# An antibody Fv against a CinA C-terminal domain

Our starting design was an antibody Fv, modelled with its heavy and light chains side by side on a CinA C-terminal domain-containing protein from Campylobacterota. All the structures and binding effects here were computed, and none has been tested by experiment.

The target sequence: MKEIRKKTEQIIHTLTEKKQTITFAESCTGGRIAAEFTAVSGASNVLYGSAVTYSNEIKHQWLGVDNDVLEKFGAVSRECVSQMLDGIIKMANADYAIAISGIAGPTGDTELKPVGTVYIGIETPFGSEVYHCHFHGNREQVQEQSVVFAIEKLGDTINKSF

The starting design, numbered sequentially along each chain: VH: EVHLLESGGNLVQPGGSLRLSCAASGFKSKIKSDSWVRQAPGKGLEWVSGVGSKQTHADYADAVKGRFTITRDNSKNTLYLQMNSLRAEDTAIYYCAKQTFRVKEGPHYSWGQGTLVTVSS VL: DIQMTQSPSSLSASVGDRVTITCQASQDNGGDKAWYQQKPGKAPELRIYDGSVLATGVPSRFSGSGSGTDFTFTISSLQPEDIATYYCQQRGIGYWTFGPGTKVDIK

Predicted complex (target, then binder):
Amino acid sequence: MKEIRKKTEQIIHTLTEKKQTITFAESCTGGRIAAEFTAVSGASNVLYGSAVTYSNEIKHQWLGVDNDVLEKFGAVSRECVSQMLDGIIKMANADYAIAISGIAGPTGDTELKPVGTVYIGIETPFGSEVYHCHFHGNREQVQEQSVVFAIEKLGDTINKSF
Amino acid sequence: EVHLLESGGNLVQPGGSLRLSCAASGFKSKIKSDSWVRQAPGKGLEWVSGVGSKQTHADYADAVKGRFTITRDNSKNTLYLQMNSLRAEDTAIYYCAKQTFRVKEGPHYSWGQGTLVTVSS
Amino acid sequence: DIQMTQSPSSLSASVGDRVTITCQASQDNGGDKAWYQQKPGKAPELRIYDGSVLATGVPSRFSGSGSGTDFTFTISSLQPEDIATYYCQQRGIGYWTFGPGTKVDIK
Repeated sequence: MKEIRKKTEQIIHTLTEKKQTITFAESCTGGRIAAEFTAVSGASNVLYGSAVTYSNEIKHQWLGVDNDVLEKFGAVSRECVSQMLDGIIKMANADYAIAISGIAGPTGDTELKPVGTVYIGIETPFGSEVYHCHFHGNREQVQEQSVVFAIEKLGDTINKSF
Repeated sequence: EVHLLESGGNLVQPGGSLRLSCAASGFKSKIKSDSWVRQAPGKGLEWVSGVGSKQTHADYADAVKGRFTITRDNSKNTLYLQMNSLRAEDTAIYYCAKQTFRVKEGPHYSWGQGTLVTVSS
Repeated sequence: DIQMTQSPSSLSASVGDRVTITCQASQDNGGDKAWYQQKPGKAPELRIYDGSVLATGVPSRFSGSGSGTDFTFTISSLQPEDIATYYCQQRGIGYWTFGPGTKVDIK
């Protein structure tokens, strides 16, 4: 956690210097990514708002995730998370976004998507990618690993792009 | 369906310049990124450059940094690759590729047919 | 930089044979894992994405499995139209990394 705090500080510093903003669309992480950012002084320079879209109905209503995507692929999918990114970027008018949907457990798994299956989307001015992750442990450990992965991947992407 | 057509490939001397174009049609797809990928004769695929949806930043393979510039003109729905200081090792078929999003199908990856660039004296 | 390898570099098999191609990346960036088919004189075509998901219109004899740094592509029953070079790919934001390719031929 100390190292993720340093990475978050670096991200906030870099985005502040570039006058760029970031937003979040969280599901299984419940706002933990936004909380990690707001724990750092100066977060208001880059984070104006984010959303916790916990249900399919709210993913559709707030972020514009297509009901057909939710029916065909489910909420825990590359397809859903890609639309969550598009929705939250448009809603916040942000340059960067993280979107997360996954199965933190102990239940909610399916035959093809076991507990620990998490899709993490990152949108940047350079492009977009959705990461298909498999984390281990209990519910809190899956959530924590999701937050760590998202922040580390974002930081790596930002540093490579500048 | 998105249709991509590259143009501008030609025979040029070392040190010369060339601008490639990639026209896209069949719009209504949400574009996530645009890329140029090249393939030297008898060789594998090599990513050259990419630009994301917001077009404020571009990335380049080390072999072409400082010599090539990718740009996108959204008004013409056209992707460009300006190639300067060309070398023999830049000889390849150049493909444009788009990562798009279709509402009912999810991510989609479209490729053009390629345009040949030959750099020789 | 991420380095990708593929095994084998080439193969010949009979119609109906099971063909397996493996891909190894020096690092797992967590990004999309894909397989492309390229027939002679043609542009590459996506066959598998997300490690195991068939692209639209791809026959069910194609499959993908594995994750992380090691992932595989399988043709369960090789057909004459499957003669091609196959490339693995790992995507990251702002870059794509391709394997060197595997040439598949019919005996």

The heavy chain lay against the target's P125–F126 loop, with heavy K32 forming salt bridges to target D86 and E123. Light I93 stretched along the target's neighbouring strand, around S128 and E129. Light D32 and D50 paired with R78 on a target helix, and light Y49 hydrogen-bonded to the next residue, E79.

## Around the target's F126 loop and R78 helix

On a quick pass, heavy V51I was predicted to be neutral for binding. Valine in this CDR-H2 position only grazed target F126, and isoleucine did the same, so the extra carbon found nothing new to hold. Heavy S53 lost its hydrogen bond to target E123, and we kept the starting design.

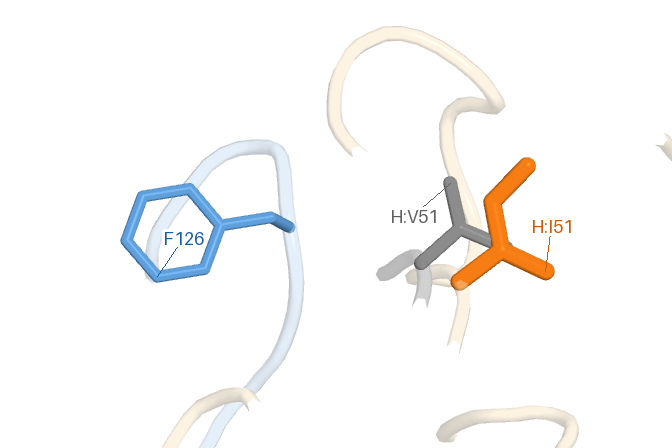
Heavy V51I beside target F126, with the old side chain gray, the new one orange and target residues blue. Dashes in these pictures mark polar contacts in a single prediction; the text goes by what most predictions agree on, which may be fewer bonds.

In silico, the affinity of the heavy Q99I and light D32Y/Y49S mutant declined sharply. No reliable pose emerged. The replacements removed light D32's salt bridge to target R78 and light Y49's hydrogen bond to E79, while heavy Q99 had only brushed target S128. The polar losses were plausible causes, but we could not separate them.

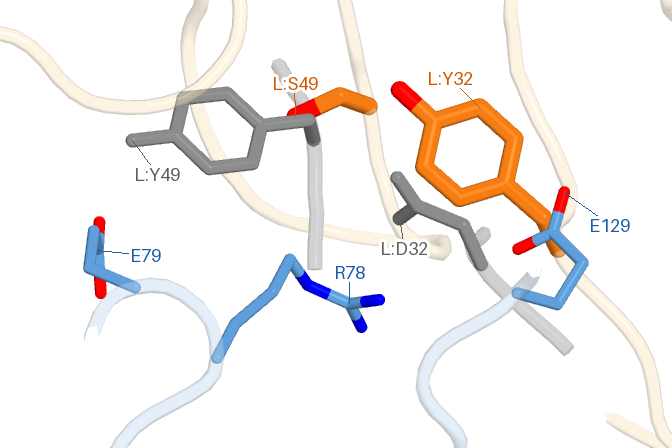
Light D32Y/Y49S near target R78, E79 and E129.

The binder with heavy A58G was a stronger predicted hit and became the best design so far. Alanine had just skimmed target F126, and glycine made no lasting contact. Heavy S53 also lost its hydrogen bond to target E123, and heavy K54 its salt bridge to target D95. Glycine may have eased the CDR-H2 backbone, but the contacts did not explain the gain.

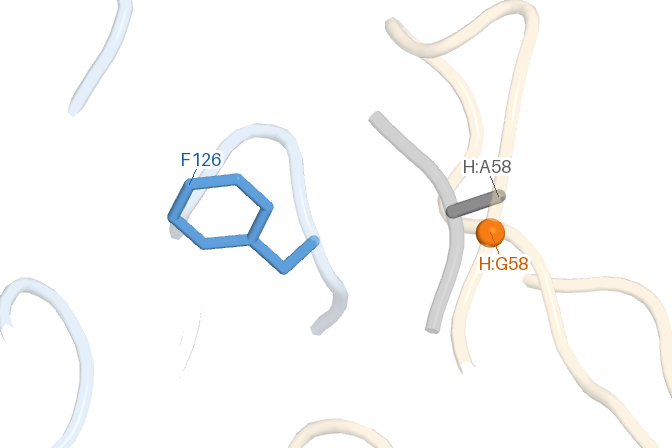
Heavy A58G beside target F126.

## The light chain's loops and framework

With light Y95F, predicted affinity stayed about where it was. This CDR-L3 tyrosine had no persistent target contact, and phenylalanine merely grazed target K160. The hydroxyl seemed to matter little, and the replacement was not kept.

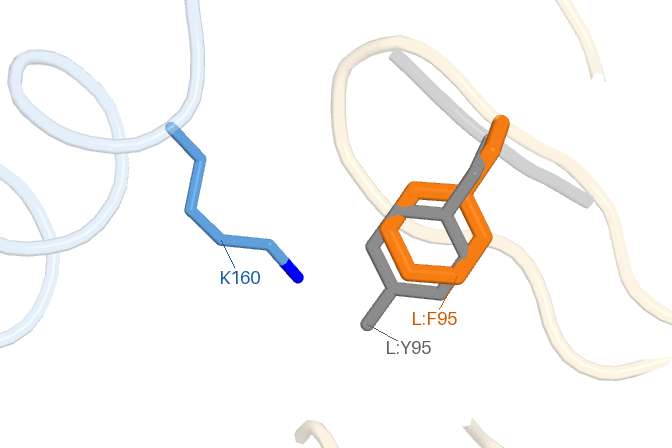
Light Y95F near target K160.

Bearing light D32N, the binder was predicted to bind less strongly. The CDR-L1 aspartate had packed and paired with target R78, and its backbone had bonded to target E129, despite their like charges. Neutral asparagine hydrogen-bonded to E129 but gave up R78. Hydrogen bonds also vanished from light N29 to target K153 and from light D50 to target Y119 and H132. In this setting, the acid apparently helped seat its neighbours.

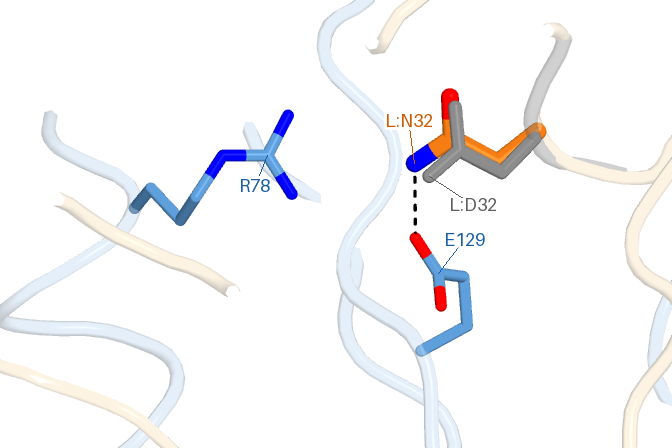
Light D32N near target R78 and E129, with the old binder laid onto the new pose.

A first look at light D32G/G94K/Y95F predicted severe harm to binding. The model could not place this mutant with confidence. Glycine removed the side chain that paired with target R78, while lysine added bulk and charge where light G94 had skimmed target F126. Since Y95F alone had been neutral, suspicion fell on those other replacements.

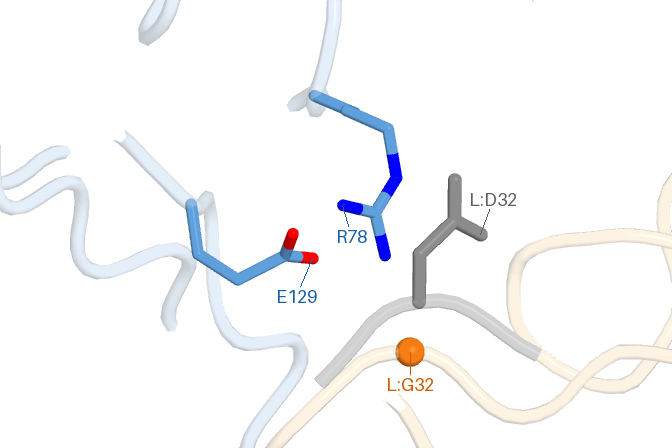
Light D32G near target R78 and E129.

The computed affinity of the light Y49H mutant dropped far below that of the best design so far. Here a single framework replacement left no dependable pose. Histidine is aromatic and can form hydrogen bonds, but it is shorter than tyrosine, and probably could not reach target E79 as the hydroxyl had.

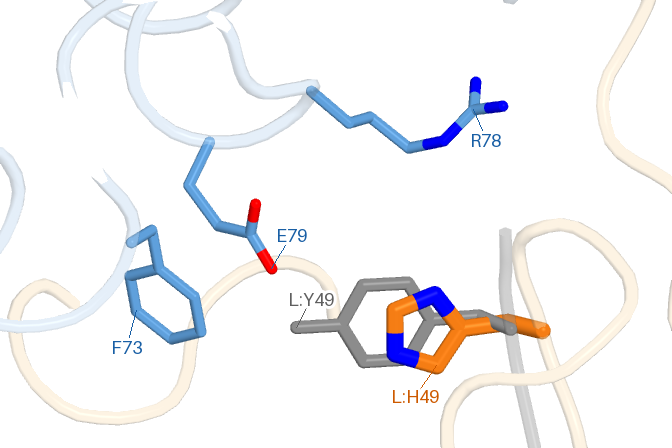
Light Y49H near target F73, R78 and E79.

The binder with light D32W came out as a much weaker predicted hit. Tryptophan still packed against target R78, and heavy K104 picked up a contact with target D68, but the R78 salt bridge and the backbone bond to E129 were gone. A large ring was apparently a poor substitute for a small polar group here.

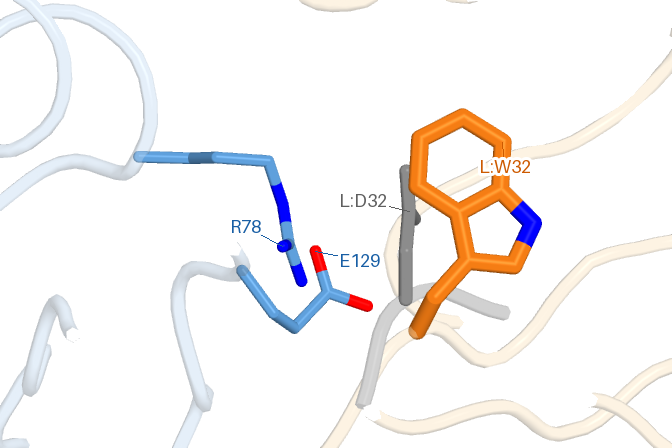
Light D32W near target R78 and E129.

With light G31W, predicted affinity fell steeply. The glycine had lain just against target E129 and Y131, and the mutant had no convincing pose. Most likely CDR-L1 ran too close to the target's strand to accommodate an indole ring.

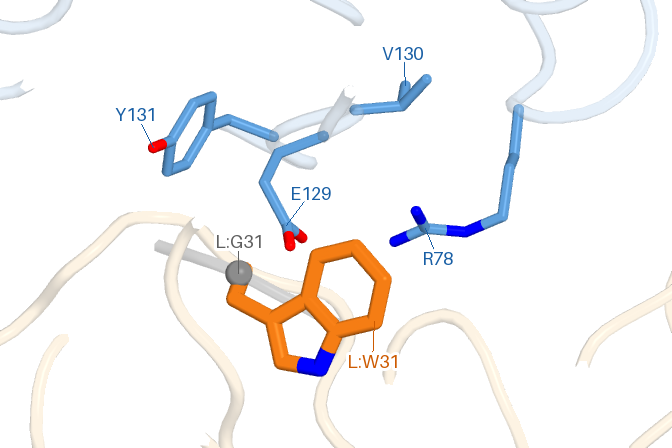
Light G31W among target R78, E129, V130 and Y131.

Bearing heavy V103I and light Y49H/D50S, the binder was expected to bind far less strongly. Again the pose was unresolved. Heavy V103 had packed against target D66, while light D50, in CDR-L2, had paired with target R78 and hydrogen-bonded to Y119 and H132. Serine lacks that charge and reach, but Y49H had been very damaging alone, so we could not judge its companions.

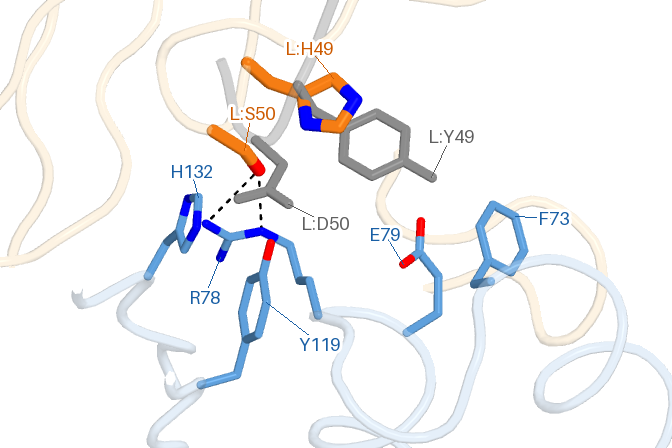
Light Y49H/D50S among target F73, R78, E79, Y119 and H132.

On a quick pass, light G92E was predicted to help binding greatly. This CDR-L3 glycine had made no stable contact. Glutamate packed against target Y131 and formed salt bridges to K153 and K160 on a target helix. An acid long enough to reach those lysines plausibly explained the gain, even though heavy K54 lost its hydrogen bond to the backbone of target A94. This mutant, which retained heavy A58G, became the best design so far.

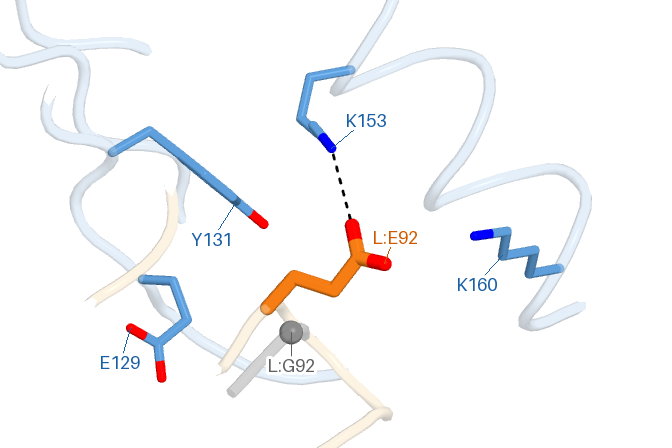
Light G92E among target E129, Y131, K153 and K160.

## The target's strands and flanking helices

In silico, the affinity of the heavy S53R mutant was on par with the best design so far. Serine by now had no regular contact, whereas arginine packed and paired with target E123. Heavy K54 regained its salt bridge to target D95, but heavy Q55 came off target F126. Exposed ion pairs often barely repay the cost of shedding water, which may be why these added little. The replacement was not carried forward.

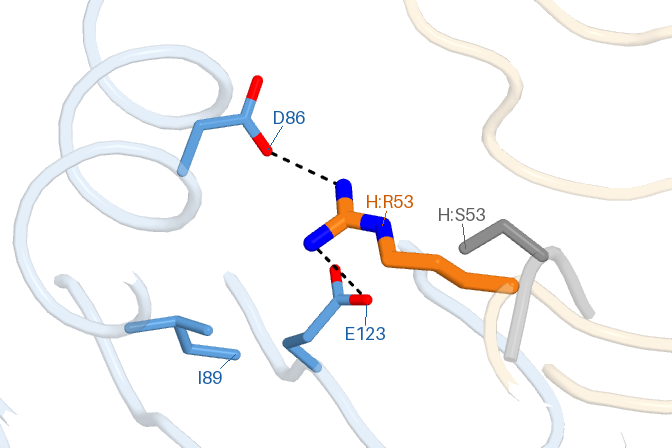
Heavy S53R near target D86, I89 and E123.

The binder with light Y49N was a far weaker hit in the model. Tyrosine had both packed against and hydrogen-bonded to target E79, while asparagine only brushed R78. As with histidine, polarity without tyrosine's length seemed insufficient.

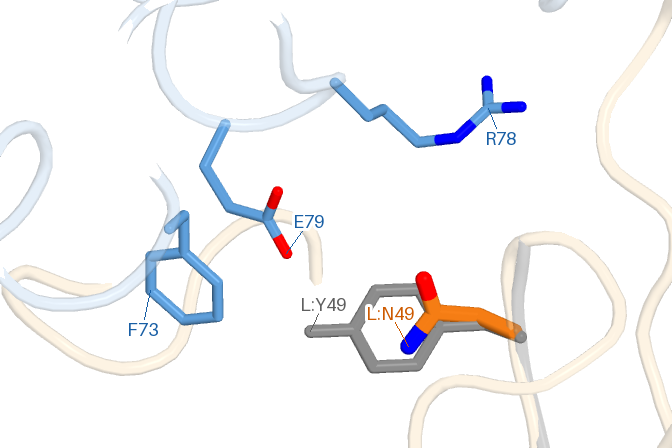
Light Y49N near target F73, R78 and E79.

With light G30N/D32N/R91K, predicted affinity rose, giving a new best design so far. Light N30 kept glycine's backbone pairing with target H132, added a hydrogen bond to that backbone, and packed against target Y131, C133 and F149. Light N32 rested on target R78 without the salt bridge, and light K91 kept arginine's salt bridge to target E129 but not its packing.

Remember that D32N alone had lowered predicted affinity in an earlier background. The new contacts at position 30 may have compensated, but no mutant isolated them, and all three replacements went forward together.

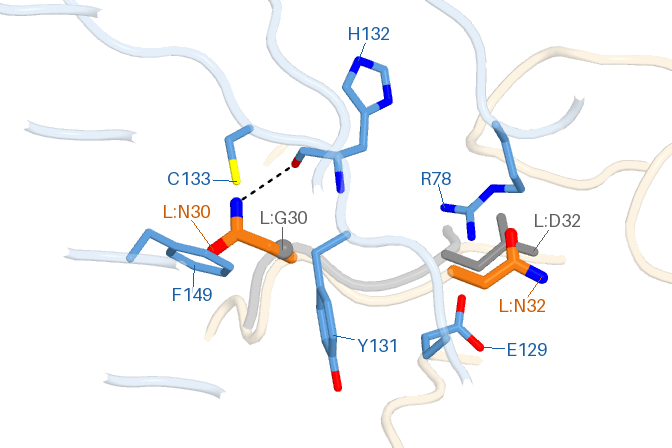
Light G30N/D32N among target R78, E129, Y131, H132, C133 and F149.

Bearing heavy S53R/P107Y and light I93F, the binder was predicted to bind much less strongly. The pose shifted. Heavy R53 paired with target D86 and E123, and heavy Y107 extended proline's contact with target R78 to E79 and S82, while heavy F101 moved from D86 to E79. Light F93 lost isoleucine's packing on target I122 and F126, and its backbone bond slid from Y131 to E129. Since S53R alone had been neutral earlier, either new ring might have pushed the binder out of register.

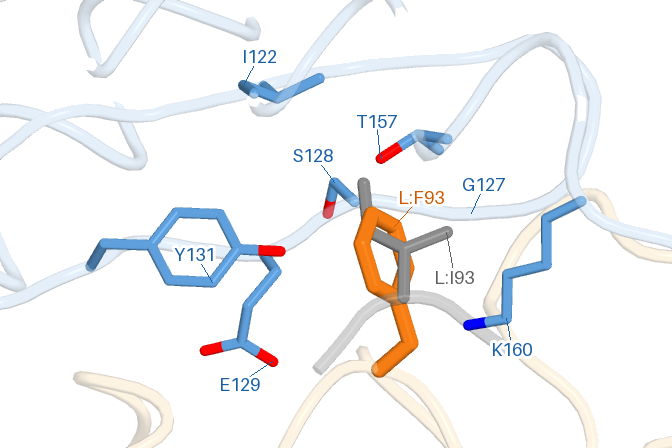
Light I93F among target I122, G127, S128, E129, Y131, T157 and K160.

A first look at heavy Q55L predicted little change in binding. Glutamine had packed against target P125 and F126, and leucine, although more hydrophobic, held neither. New contacts may have offset that loss: heavy G52 bonded backbone to backbone with target P125, heavy D59 hydrogen-bonded to target S161, and heavy K104 touched target D66. We kept glutamine.

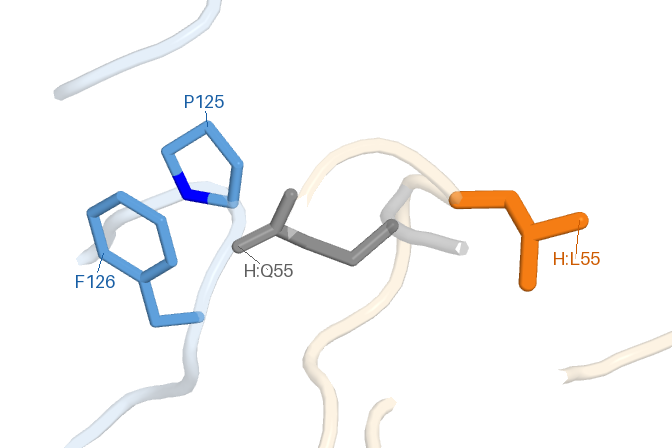
Heavy Q55L beside target P125 and F126.

## The whole interface

The best design overall carried heavy A58G and light G30N/D32N/R91K/G92E. It had a confidently modelled interface and was predicted to bind far better than the start.

Its sequence: VH: EVHLLESGGNLVQPGGSLRLSCAASGFKSKIKSDSWVRQAPGKGLEWVSGVGSKQTHGDYADAVKGRFTITRDNSKNTLYLQMNSLRAEDTAIYYCAKQTFRVKEGPHYSWGQGTLVTVSS VL: DIQMTQSPSSLSASVGDRVTITCQASQDNNGNKAWYQQKPGKAPELRIYDGSVLATGVPSRFSGSGSGTDFTFTISSLQPEDIATYYCQQKEIGYWTFGPGTKVDIK

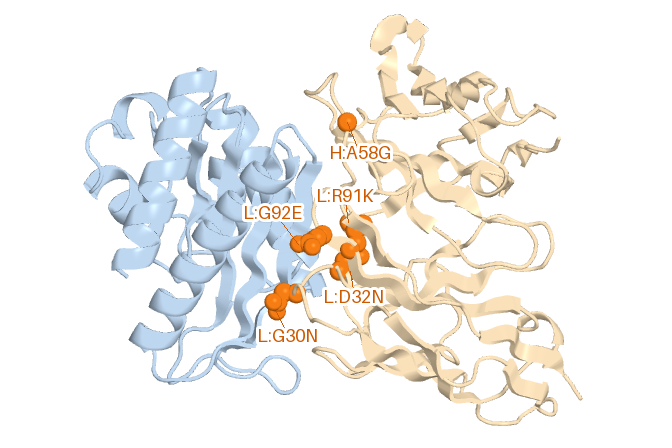
The final complex, with the target pale blue, the binder pale orange and side chains that differ from the start as orange spheres.

So what did this target want? The predictions favored a light chain fitted closely along its strand, with charged partners on either side. The clearest single gain came from glutamate at light 92, which in the final model lay on target Y131 and paired with K153. Light 49 called for tyrosine to reach target E79. The favored design also kept an acid at light 50 for target R78, a base at light 91 for E129, and a branched aliphatic side chain at light 93.

In CDR-L1, the predictions favored glycine at 31 and small polar residues at 30 and 32, with asparagine at 32 beneficial only as part of a combination. On the heavy chain, K32 paired with target D86, and F101, V103 and P107 supplied packing. Glycine was preferred at heavy 58, while the replacements at 51, 53 and 55 offered little alone. Above all, the models argued against shortening light Y49 or putting bulky rings at light 31 and 32.